Substitutions in a minibinder against bacterial diaminopimelate epimerase

The target, a bacterial diaminopimelate epimerase, has this sequence: MVATVDMGVVNPGPDPDVADLMAVVGAPVAAVKRWKTGDIGNPHVVCEVDNPDDIDLAVAGPAVEAHFSEGANVHFVAVSGLNELTVRVWERGAGITNACGTGATVSASLFRDWGLVDSKVVVRMPGGDALVDLAGPITLTGPATHVADLDMPYV

The 88-residue starting minibinder has this one: SLEDRMMRVRIYYQGPPTTPENLAEAIAAGIEVAREIAREVVRENETRGEAEFELKVNGNLYIVTVDVRRDKKTGKITVQLIILKEPQ

Modelled complex:
């Protein structure tokens, strides 16, 4: 089963508490080529690297997050093929996780802004692949198992 | 009418096998958030509301994603509830 979710709109993300974020964090993020923040209902820091598996995520993730007063999800992202990204994530409140749908979406959007991908982007994560479609209303498509349908009052 | 105050909830799970008991608890938490969002979108005359939160159940971490939509013509509320099990 494959589920498609309307993700909404990617807005500008938060600013860090320092002007030169990567210089301040230093060695853990020395491989970061550029970075930007985005927000899609939650905040994300997206960092371009050549290979996200070269990043010590348990060190780099919290070190970057610490510069955002309300926290942020931190993504280390590489172009791994034509319209293909590989993402590793440090999630706010959770640490290292295998997948982040909002993070995949913001990463694809910002990488398109940088001219590195087009509108239909495969995002590879340890927990599985997702398709982000930026060409209209933004959608995320990935594998999901249907559990139930319920009809119930909301009052 | 009761139909004007109903929501249709579609529930999905993403991740490795998990116990029915833990899944039920995560679903219940998501439903309560969905009810609150549904009331808010109706009150504010909006067409969409959403939330994402973490939940720990018996030592297992779940991400619960709630997407509430209101059809402006009919007033019908639909909810997509996705439960993602985080790896430990």
């Amino acid at each position: 089963m494959v589920a498609t979710v309307d993700m909404g709109v990617v807005n500008p993300g938060p600013d860090p508490d320092v002007a030169d974020l990567m210089a301040v964090v230093g060695a853990p993020v020395a491989a970061v080529k550029r970075w930007k923040t985005g927000d899609i209902g939650n905040p994300h820091v997206v960092c371009e690297v050549d290979n996200p598996d070269d990043i010590d995520l348990a060190v780099a993730g919290p070190a970057v997050e610490a510069h955002f007063s309300e926290g942020a999800n931190v993504h280390f992202v590489a172009v791994s093929g034509l319209n293909e990204l590989t993402v590793r994530v440090w999630e706010r409140g959770a640490g290292i996780t295998n997948a982040c749908g909002t993070g995949a979406t913001v990463s694809a959007s910002l990488f398109r802004d940088w001219g590195l991908v087009d509108s239909k982007v495969v995002v590879r994560m340890p927990g599985g692949d997702a398709l982000v479609d930026l060409a209209g209303p933004i959608t995320l498509t990935g594998p999901a198992t249907h559990v139930a349908d319920l009809d119930m009052p909301y009052v | 009418s009761l139909e004007d105050r109903m929501m249709r909830v579609r529930i999905y799970y993403q991740g490795p096998p998990t116990t029915p008991e833990n899944l039920a608890e995560a679903i219940a938490a998501g439903i309560e958030v969905a009810r609150e969002i549904a009331r808010e979108v109706v009150r504010e005359n909006e067409t969409r509301g959403e939330a994402e939160f973490e939940l720990k159940v018996n030592g297992n971490l779940y991400i619960v994603t709630v997407d509430v939509r209101r059809d402006k013509k009919t007033g019908k509320i639909t909810v997509q509830l996705i439960i993602l099990k985080e790896p430990q």

The site lies along the target's C-terminal strand and tail. The binder's first strand and the loop before it pair with target T145 through Y154 by backbone hydrogen bonds, while its helix covers target V147, M152 and Y154. All structures and outcomes here are model predictions, and none has been checked by measurement. Each candidate is made from the best design so far, the template, and compared with it.

The first candidate is I31V+R35K, in the binder's helix. I31 rests on target M152, while R35 lies against target Y154 and hydrogen bonds to the backbone of P153 and V155. Predicted affinity is about the same, so the template stays. Valine still reaches M152, and lysine keeps the Y154 contact without the hydrogen bonds, which suggests they are dispensable.

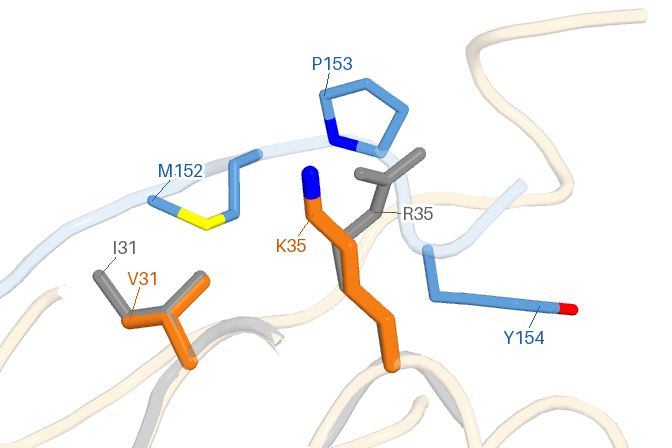
I31V+R35K near target M152, P153 and Y154, with old side chains gray, new ones orange and target residues blue. In every panel, a dashed line is a polar contact in that particular model; some don't hold up in repeat predictions, and the text doesn't count them.

E54K+P87Y changes two binder residues with no steady target contact. The modelled interaction hardly changes, and neither is kept. Y87 meets target N42, E91, R92 and A94, and K54 grazes target M7 and I40, but these contacts outside the main site bring no apparent gain.

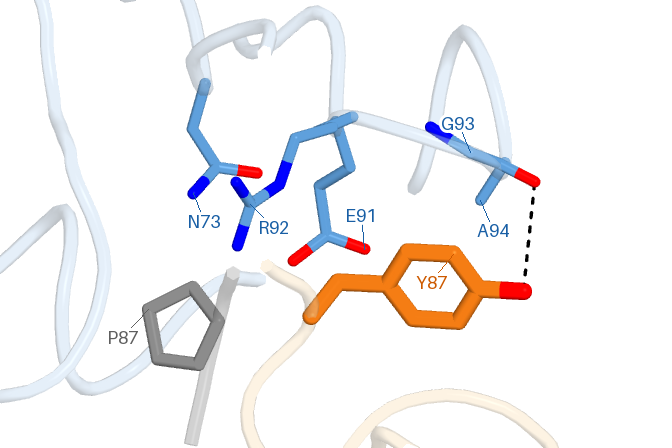
P87Y beside target E91, R92 and A94.

In D4N+I31L, binder D4 starts out just brushing target Y154, and I31 sits on M152. This candidate is predicted to bind about as well as the template, which remains. N4 makes a backbone hydrogen bond to Y154 and leucine keeps the M152 contact. Position 31 seems to accept several aliphatic shapes.

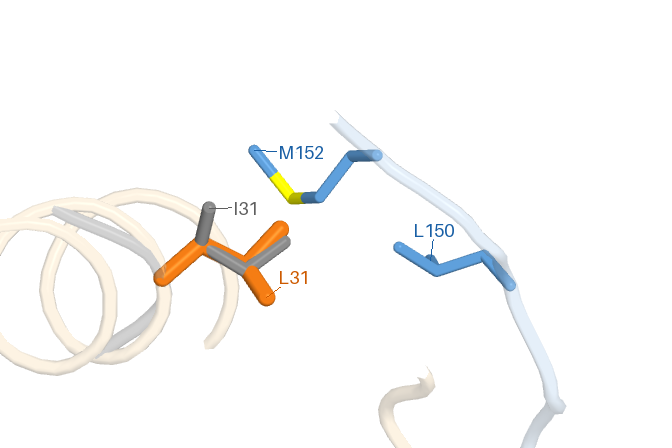
I31L with target L150 and M152.

Y13F removes a hydroxyl from a binder residue whose backbone pairs with target T145. It is expected to enhance affinity and becomes the template. The pairing persists, and new contacts appear elsewhere, including a hydrogen bond from binder Q14 to the backbone of target G142. The benefit may be indirect, since phenylalanine adds no contact of its own.

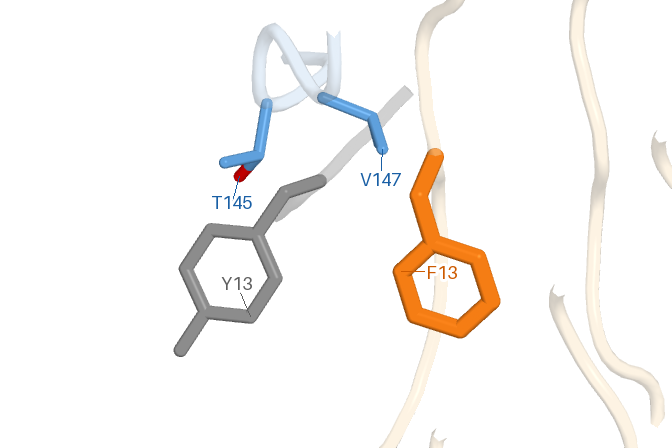
Y13F near target T145 and V147.

Next comes D67N+I82L. Binder D67 has no steady partner, and I82 touches target A3. The modelled interaction gets stronger, and both are carried forward. The pose shifts: the binder's L82 lies against target K120, N67 grazes target L82 and N83, and binder R10 forms a salt bridge with target E84, while the G142 bond is lost. The new seating probably explains the gain, though neither substitution can be credited alone.

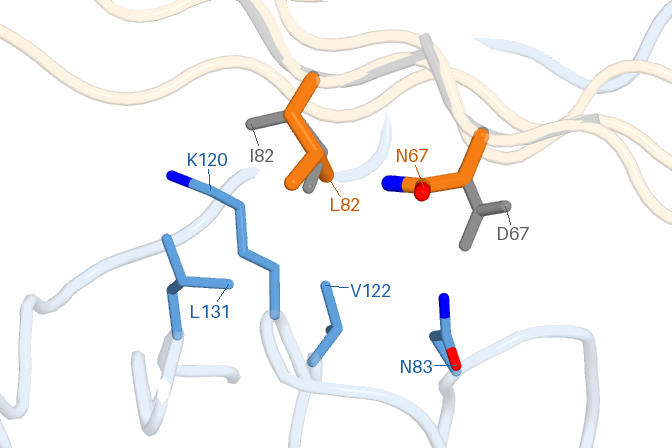
D67N+I82L with target N83, K120, V122 and L131.

M7N alters a binder residue that pairs with the backbone of target M152 and packs against both M152 and Y154. It is predicted to bind far worse and is dropped. The model no longer places the binder with confidence. A short polar amide is probably a poor substitute for methionine against these largely nonpolar side chains.

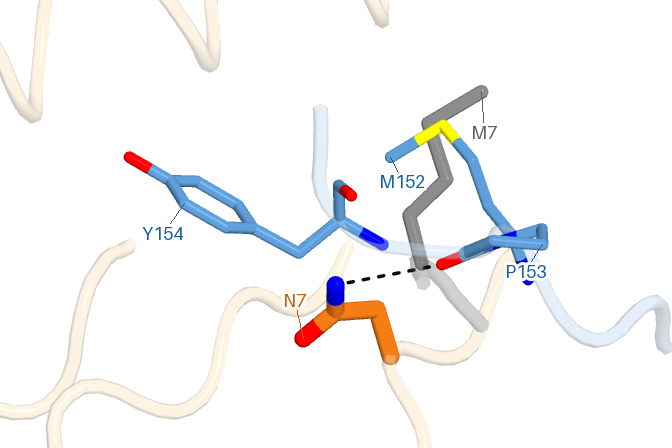
M7N with target M152, P153 and Y154.

A26V enlarges a residue of the binder's helix that has no steady target contact. The candidate is predicted to bind better and takes over as template. Valine makes no steady contact either, although binder R10 now touches target H146. Packing within the binder could be responsible, but the contacts do not settle it.

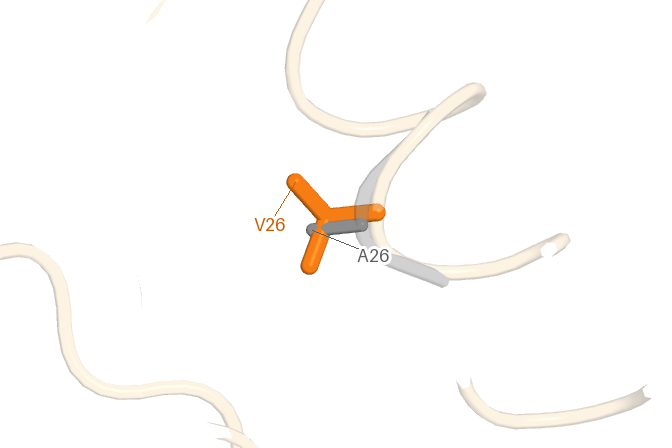
A26V, with no target residue close enough to draw.

R5F+Y12H changes both ends of the binder's paired segment. R5 pairs with target Y154 and lies against Y154 and V155. Y12, in this template, hydrogen bonds to target E84 and packs against V122, A144, T145 and H146. The pair is expected to reduce affinity and is not kept. F5 preserves the arginine's contacts, whereas H12 loses E84 and A144. That points toward position 12, without isolating it.

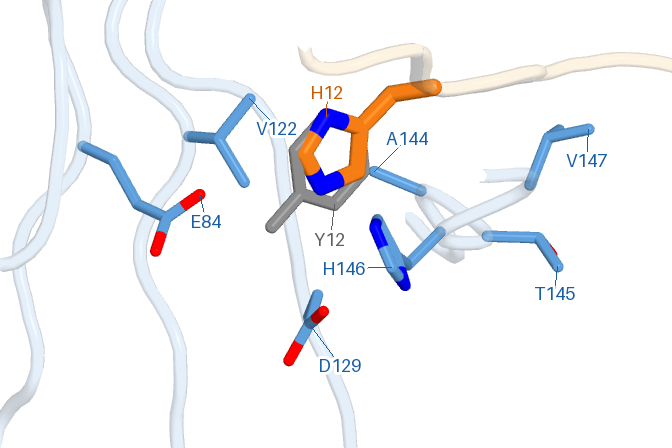
Y12H among target E84, V122, A144, T145 and H146.

Y12F+V42S takes the hydroxyl off that same tyrosine and replaces binder V42, which rests on target Y154. The modelled interaction gets weaker, so the template stands. S42 keeps its contact and adds a hydrogen bond to Y154, but F12 retains only V122 and H146. The hydroxyl may help seat the ring, though the serine could share the blame.

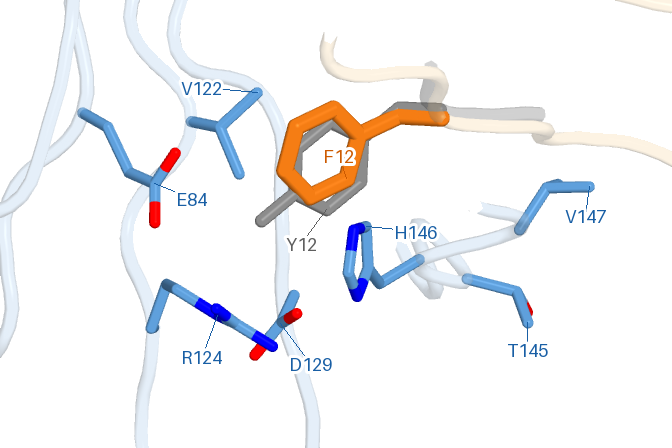
Y12F near target E84, V122 and H146.

D4S revisits the binder loop residue that brushes target Y154. Expected affinity is essentially unchanged, and aspartate stays. Serine is just as peripheral, and a salt bridge from binder E52 to target K120 disappears at no evident cost.

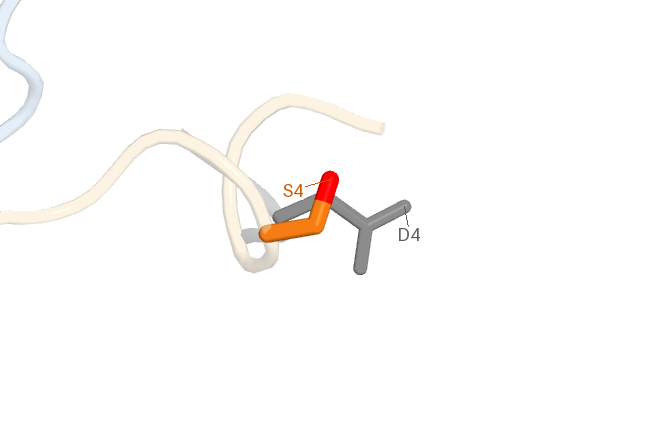
D4S, with no target residue near enough to show.

V9M lengthens a binder residue that pairs with target L150 and touches M152. The candidate is predicted to bind much like the template and is set aside. Methionine keeps the backbone pairing but loses the M152 contact, so the pairing may be what counts here.

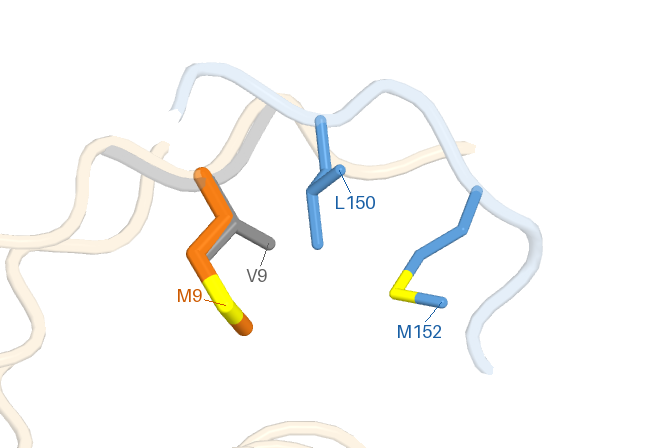
V9M beside target L150 and M152.

R8Y+Y12L replaces binder R8, which forms salt bridges with target D149 and D151, along with Y12 and its contacts around E84 and H146. This is expected to reduce affinity sharply, and both are discarded. Y8 merely rests on D151, L12 touches target M1 and H146, and the pose shifts, breaking the bridge between binder R10 and target E84. Losing both the charge pairing and the tyrosine's fit is the likely cause, in unknown proportions.

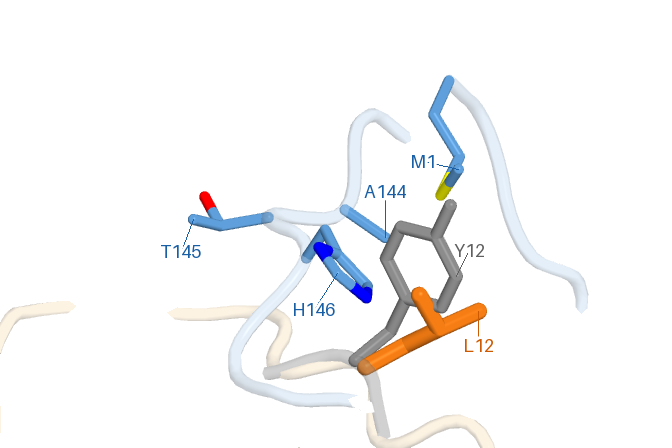
Y12L with target M1, A144, T145 and H146.

Y12I changes only the binder's tyrosine, with its bond to target E84 and its packing from V122 to H146. It is predicted to bind worse, and tyrosine stays. Isoleucine keeps just V122 and H146. Every replacement tried here loses E84 and A144, which suggests that the patch suits a long aromatic side chain with a polar tip.

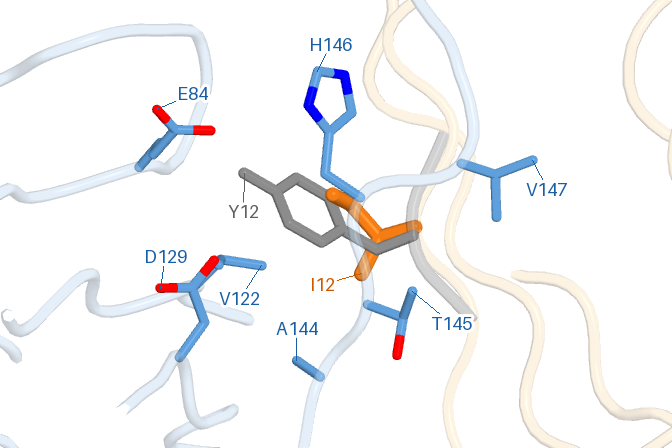
Y12I among target E84, V122, A144 and H146.

I11Q targets a binder residue that pairs with the backbone of target V147 and A148 and packs against V147 and L150. The modelled interaction gets much weaker, and the substitution is rejected. No reliable pose emerges. Glutamine probably puts a polar group into a hydrophobic patch, and it lacks the beta branching that favors a strand.

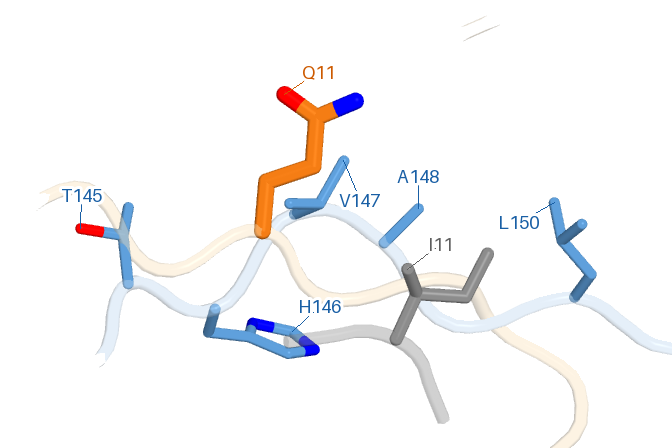
I11Q, overlaid on the template's pose, with target V147, A148 and L150.

In Q14A+K73E, binder Q14 starts against target L131, T141 and A144, with a hydrogen bond to the T141 backbone, while K73 sits in a loop without steady target contact. The pair is expected to enhance affinity and becomes the template. A14 touches only A144, and E73 still has no partner. Binder Y12 now reaches target D129, and binder T65 hydrogen bonds to target K120. A smaller residue may let the strand settle, but the charge reversal could also contribute.

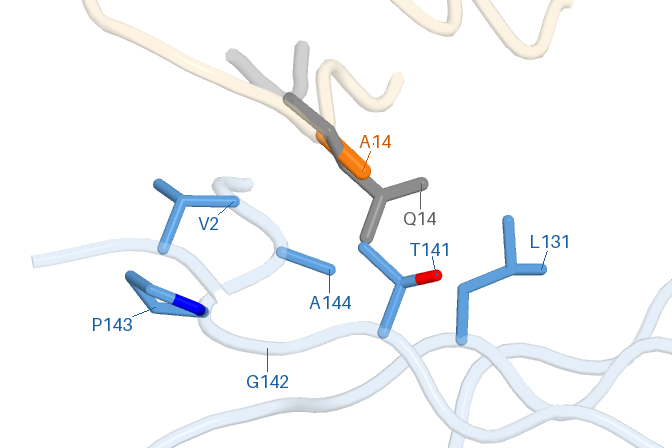
Q14A near target L131, T141 and A144.

M7W puts a large ring in place of the binder methionine that lies against target M152 and Y154. The candidate is predicted to bind far worse, so methionine stays. Tryptophan keeps those contacts and adds a hydrogen bond to the M152 backbone, but binder M6 loses target D151 and binder V9 loses M152. Its bulk probably disturbs the neighbors. Taken with M7N, this suggests that both size and nonpolar character matter here.

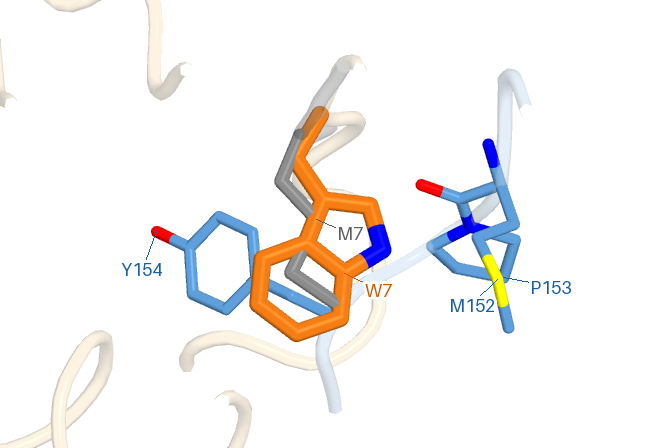
M7W with target M152, P153 and Y154.

The best design carries Y13F, Q14A, A26V, D67N, K73E and I82L. It is predicted to bind far better than the start, with a confidently modelled interface, and its sequence is: SLEDRMMRVRIYFAGPPTTPENLAEVIAAGIEVAREIAREVVRENETRGEAEFELKVNGNLYIVTVNVRRDKETGKITVQLLILKEPQ

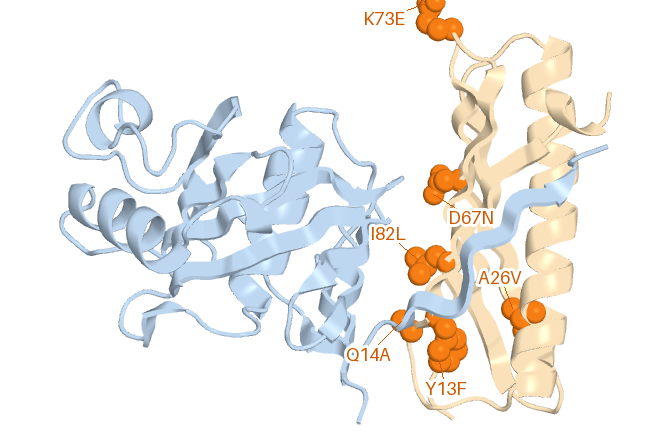
The final complex, with the target pale blue, the binder pale orange and side chains that differ from the start as orange spheres.

For this target, the predictions favor a binder strand paired along T145 to Y154 and backed by a helix that covers M152 and Y154. Binder position 7 wants a flexible, moderately sized nonpolar residue such as methionine, and position 11 a hydrophobic one such as isoleucine against target V147 and L150. Position 12 does best with tyrosine over target V122, A144 and H146. Arginines at 8 and 10 complement the target's acidic D149, D151 and E84, although neither is tested alone.

The predictions also favor phenylalanine at binder position 13, valine at 26, and the pairs N67 with L82 and A14 with E73. Positions 4, 9, 31 and 35 look tolerant of the changes tried. They argue against polar amides at 7 or 11, a bulky ring at 7, and replacing Y12, and they give little reason to add contacts outside the main site.